Redesigning a minibinder for a TetR/AcrR family transcriptional regulator

The target is a TetR/AcrR family transcriptional regulator C-terminal domain-containing protein from Actinomycetes.

Target sequence: MATRPLLGPNSLARSEYFYAVLDRAGLEGPRVTAAVGSLTYYGKGYAATENIWRGLRHDPAQEAELRDQAQRFIDRRAAAHPALARHAQLTNGDFDGSFALGLETILDGIEARIGR

Starting binder: MSSLIRFLLRVFLILTVAMDRLFERHYEDEEELEREIEIFDEAIDKAQEYYKDEKLSISPDVFEELREEVRDKYLN

Every structure and binding outcome here is a computer prediction, not a measurement.

Trial 1. The binder takes two substitutions, L to A at position 8 and D to Q at position 20, both in helix 1. L8 hydrogen-bonds through its backbone to target Y17, while D20 only grazes target K44, A47 and N51. The pair is likely an improvement and is carried forward. A8 keeps the backbone bond, and Q20 settles against K44 and A47. Glutamine's longer reach may help, though neither substitution is tested alone.

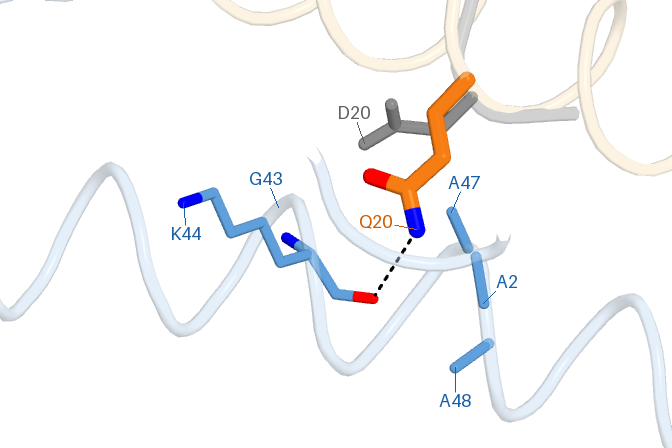
D to Q at binder position 20 near target K44 and A47, with the old side chain gray, the new one orange and target residues blue. Each close-up shows one of several predicted models, with close polar atoms joined by dashes; the description keeps to bonds found in a majority of the models.

Trial 2. The substitutions are F to Y at position 12 in helix 1 and H to D at loop position 26. F12 rests against target R14, Y17 and F18. H26 touches target L56 and R57 and shares a backbone hydrogen bond with L56. This yields a binder predicted to grip far less firmly than the best design so far, and it is dropped. No reliable pose emerges. A hydroxyl may suit the aromatic patch poorly, or aspartate may not replace the histidine ring's packing.

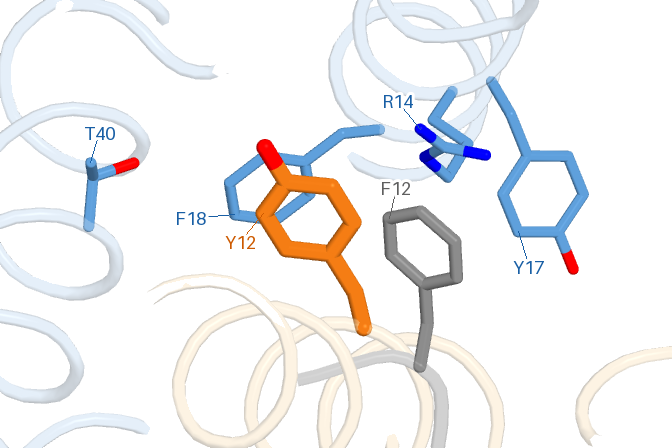
F to Y at binder position 12, with target R14, Y17 and F18.

Trial 3. Helix 1 takes R to S at position 6 and R to H at position 10. R6 forms salt bridges with target E104, D108 and E111 and lies against L107, while R10 pairs with E104 and touches L103. The variant is predicted to underperform the best design so far by a wide margin and is discarded. Its placement is uncertain, but removing both long, positive side chains plausibly leaves this acidic patch without partners.

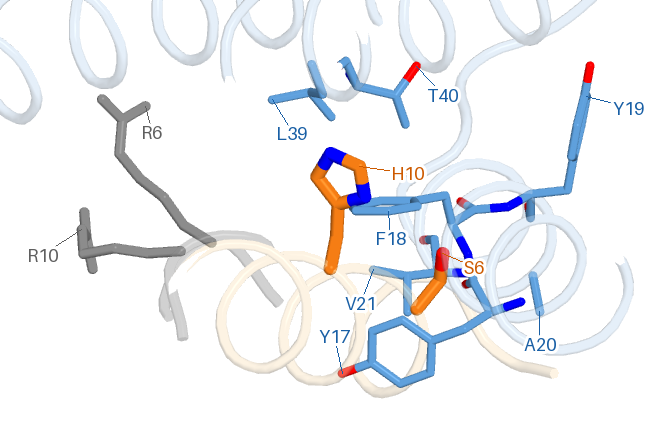
R to S at binder position 6 and R to H at position 10, laid onto the earlier design's pose, with target Y17, F18, V21 and L39.

Trial 4. The substitution is K to R at position 73 in helix 3, where lysine has no lasting contact with the target. It is likely a wash and is not kept. R73 makes no lasting contact either, although binder E69 now touches target N10. Exchanging similar charges away from the interface probably matters little.

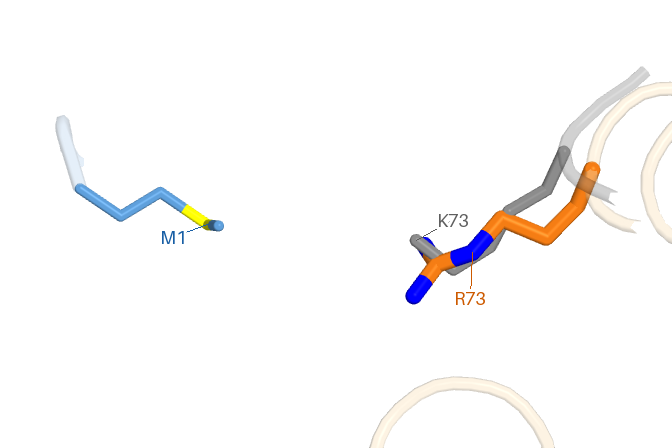
K to R at binder position 73, with target M1.

Trial 5. The same noncontacting lysine is replaced again, with K to M at position 73. The resulting binder is predicted to hold the target less firmly than the best design so far, so K73 stays. The model cannot place this variant with confidence. Losing a surface charge might matter indirectly, but the contacts do not explain the result.

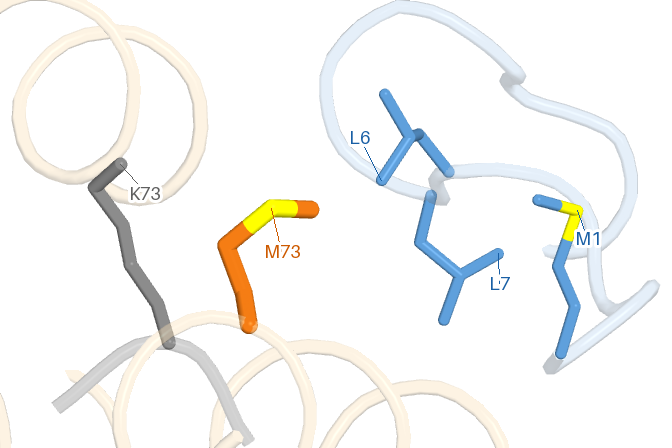
K to M at binder position 73, with target M1, L6 and L7.

Trial 6. This trial combines R to A at position 6 with V to K at position 17 in helix 1. R6 engages the target's acidic patch, and V17 sits against target G43 and F99. The set is predicted to fall short of the best design so far and is rejected. There is no dependable pose to inspect. Alanine cannot form salt bridges, and a long, charged lysine may fit poorly beside F99, so either could be responsible.

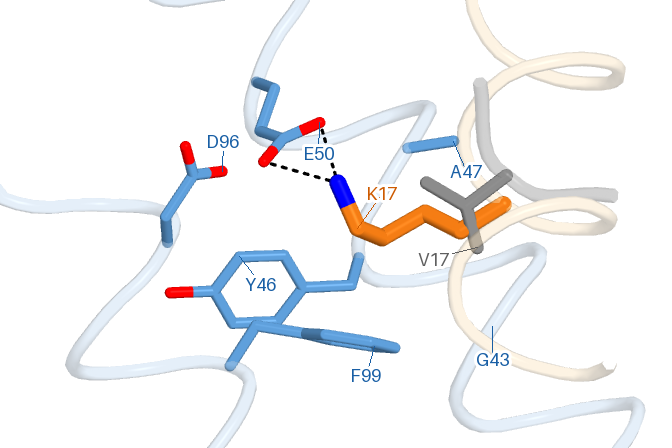
V to K at binder position 17, with target G43, A47 and F99.

Trial 7. The substitutions are R to Y at position 10 and H to F at position 26. R10 pairs with target E104 and touches L103, while H26 lies along target L56 and R57. Together they are likely a major setback and are not kept. The bound arrangement is unresolved. Tyrosine gives up a charge pairing and phenylalanine gives up histidine's polarity, but their effects cannot be separated.

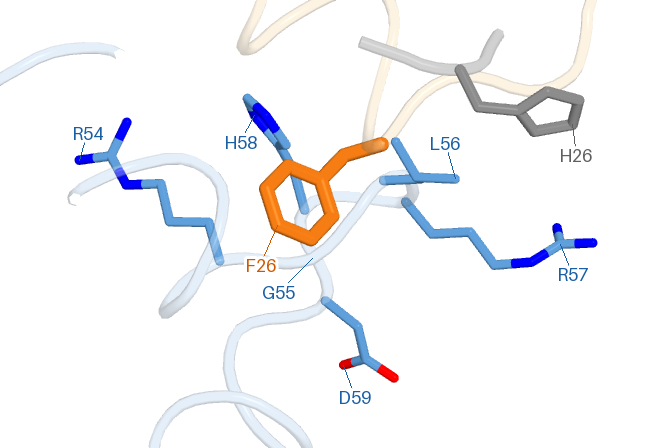
H to F at binder position 26, laid onto the earlier design's pose, with target L56, R57 and H58.

Trial 8. The binder takes R to W at position 21 in helix 1 and F to L at position 63 in helix 3. R21 forms salt bridges with target E50 and D96, whereas F63 only brushes target Y17. The predicted grip is much weaker than that of the best design so far, and the variant is dropped. No trustworthy pose results. A bulky, neutral tryptophan between acids is the more obvious suspect, though F63 might support the binder's own fold.

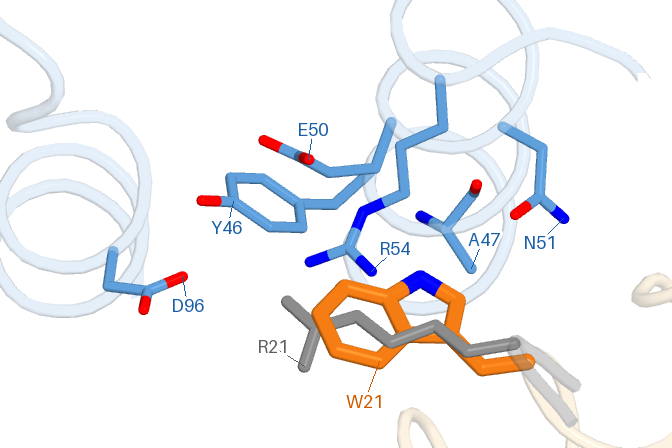
R to W at binder position 21, with target E50, R54 and D96.

Trial 9. The substitutions are Q to H at position 20 and S to T at loop position 57. Q20 leans on target K44 and A47, and S57 hydrogen-bonds to target R24. The pair is predicted to trail the best design so far badly and is set aside. The model settles on no clear binding mode. Both replacements are less flexible and may fit less readily, but the cause remains open.

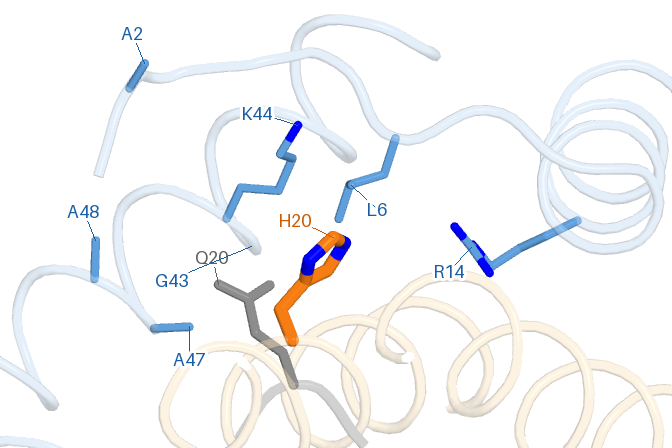
Q to H at binder position 20, with target K44, A47 and A48.

Trial 10. Helix 1 takes L to M at position 9 and Q to L at position 20. L9 nestles among target F18, V21, L22 and L107, while Q20 meets K44 and A47. This is likely a large setback, and neither substitution is kept. Without a credible pose, one can only infer that the hydrophobic groove prefers leucine's shape, or that target K44 prefers a flexible, polar neighbor.

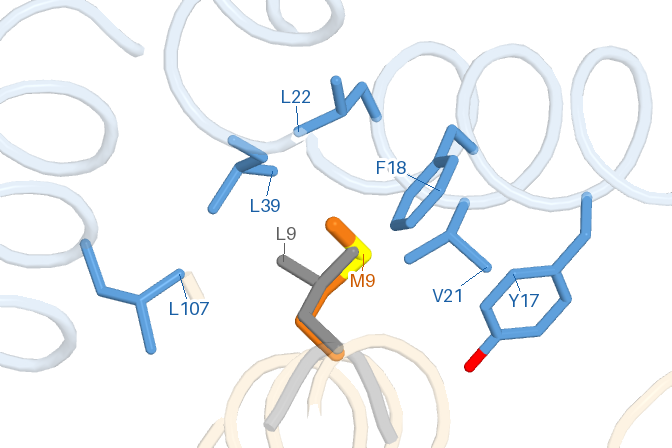
L to M at binder position 9, with target F18, V21, L22 and L107.

Trial 11. The substitution is M to L at position 19 in helix 1, where methionine just skims target R14. It yields a binder predicted to grip about as firmly as the best design so far, and M19 stays. L19 also skims R14, and binder E69 picks up target N10. This peripheral position seems to accept either hydrophobic side chain.

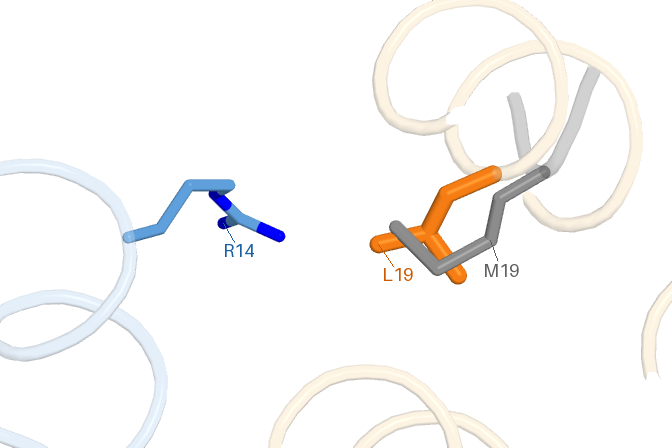
M to L at binder position 19, with target R14.

Trial 12. The substitutions are T to F at position 16 in helix 1 and E to I at position 65 in helix 3. T16 scarcely reaches target R14, and E65 only grazes target N10 and A13. The set is predicted to outperform the best design so far and is carried forward. F16 spreads across target R14, T40, G43 and K44, while I65 fits against N10, A13 and R14. Binder D72 gains a hydrogen bond to N10, though some contacts elsewhere fade. Both hydrophobic replacements appear to fill underused space, and they share the credit.

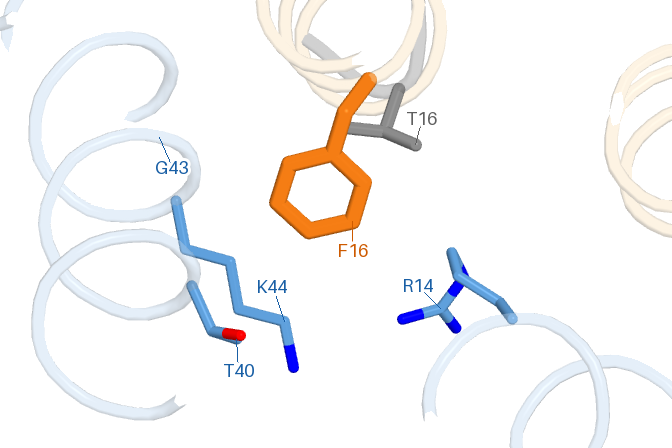
T to F at binder position 16, with target R14, T40, G43 and K44.

Trial 13. This trial pairs M to V at position 1 with R to K at position 6. M1, at the binder's tip, touches target A25 and E111 and bonds to E111 through its backbone. R6 pairs with target E104, D108 and E111, touches L107 and hydrogen-bonds to the E104 backbone. The combination is likely a setback and is dropped. V1 touches E111 and I114 but loses the backbone bond, and K6 retains only the salt bridges to D108 and E111. Charge alone may not replace arginine's broad bonding group, though valine could contribute to the loss.

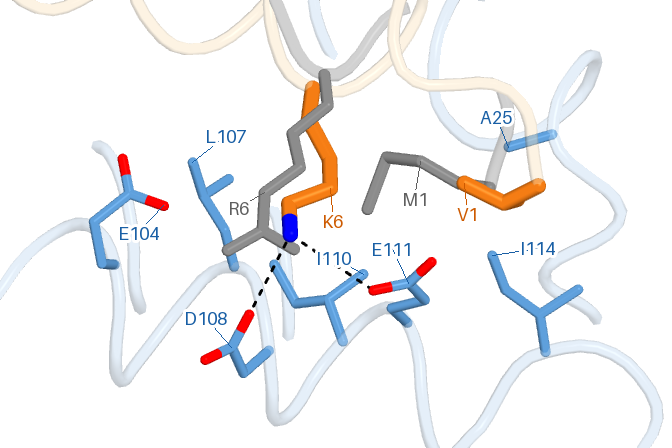
R to K at binder position 6 and M to V at position 1, with target E104, D108, E111 and I114.

Trial 14. The substitution is V to T at position 17, where valine contacts target G43 and F99. The new binder is predicted to grip more firmly than the best design so far, and T17 is kept. It touches the same residues, while elsewhere binder E69 gains packing against target R14 and binder E28 loses packing against target R57. Threonine preserves valine's compact, branched shape, but the contacts do not show why its hydroxyl helps.

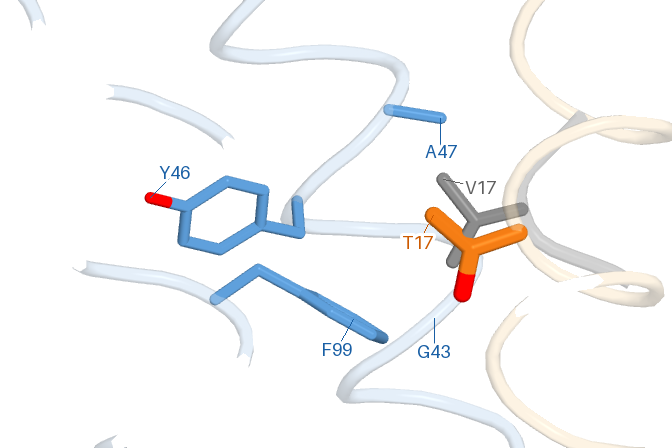
V to T at binder position 17, with target G43, Y46 and F99.

Trial 15. The substitutions are M to K at position 1 and R to V at position 21. M1 lies against target A25, I110, E111 and I114, while R21 touches target A47 and pairs with E50 and D96. The set is predicted to fall far below the best design so far and is discarded. K1 makes no stable contact. V21 touches A47 and bonds through its backbone to target N51, but the salt bridges are gone. Lost hydrophobic packing and lost charge pairing probably both contribute.

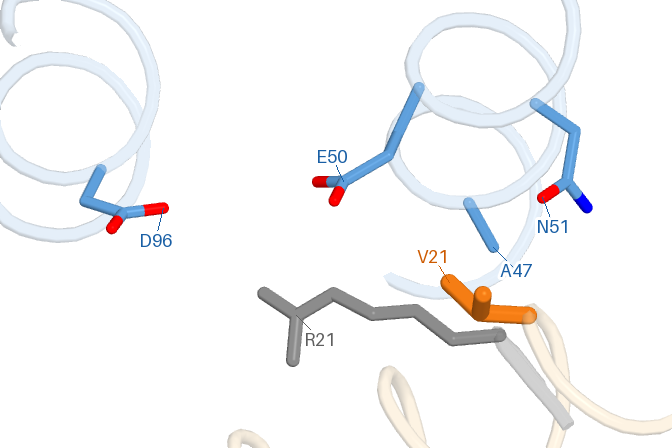
R to V at binder position 21, with target A47, E50, N51 and D96.

Trial 16. The binder takes L to I at position 13 in helix 1 and L to E at loop position 56. L13 sits among target F18, L39 and L103, while binder L56 by now has no consistent target contact. The pair is likely an improvement and is carried forward. I13 keeps the same neighbors, and E56 hydrogen-bonds through its backbone to target R24, although binder M1, I5 and L9 lose some packing. Isoleucine may fit the groove better, or a negative charge may suit the vicinity of R24.

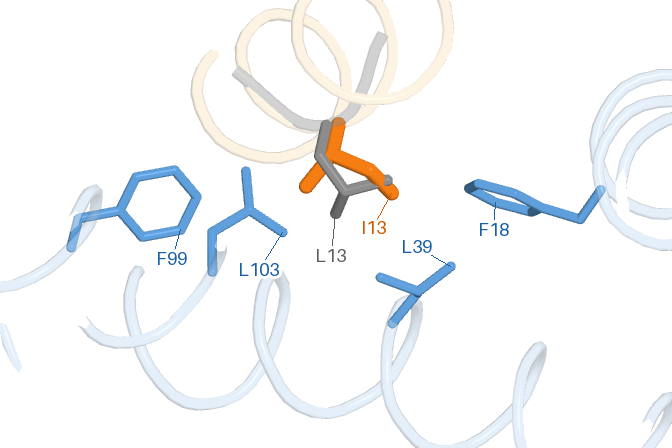
L to I at binder position 13, with target F18, L39, F99 and L103.

The overall best design comes from trial 16. It carries A8, I13, F16, T17, Q20, E56 and I65, has a confidently modelled interface, and is predicted to bind far better than the start.

Final binder: MSSLIRFALRVFIILFTAMQRLFERHYEDEEELEREIEIFDEAIDKAQEYYKDEKESISPDVFEILREEVRDKYLN

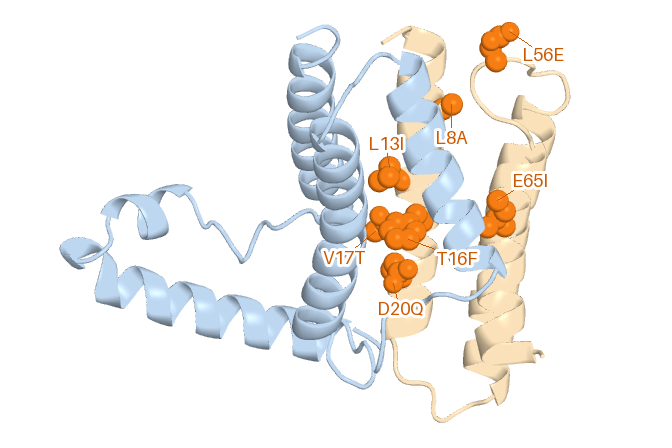
The whole final complex, with the target pale blue, the binder pale orange and the side chains that differ from the start as orange spheres.

For this target, the predictions favor a helix with a hydrophobic center flanked by arginines. Binder L9, F12 and I13 cover the surface formed by target Y17, F18, L39, L103 and L107. A large aromatic at position 16 reaches target T40 and K44, compact threonine at 17 fits beside G43 and F99, and glutamine at 20 meets K44. Binder R6 and R10 answer the acidic patch of target E104, D108 and E111, while R21 pairs with E50.

Around the edges, the predictions favor binder M1 against target I114, H26 against target L56, E56 near target R24, and hydrophobic I65 against target N10, A13 and R14. They argue against replacing the interface arginines, putting lysine at positions 1 or 17, or changing F12 and H26. Most of these warnings come from paired substitutions, so they mark risks without proving which residue is at fault. Conservative swaps at the outlying positions 19 and 73 offer no predicted gain, and removing the charge at 73 is disfavored.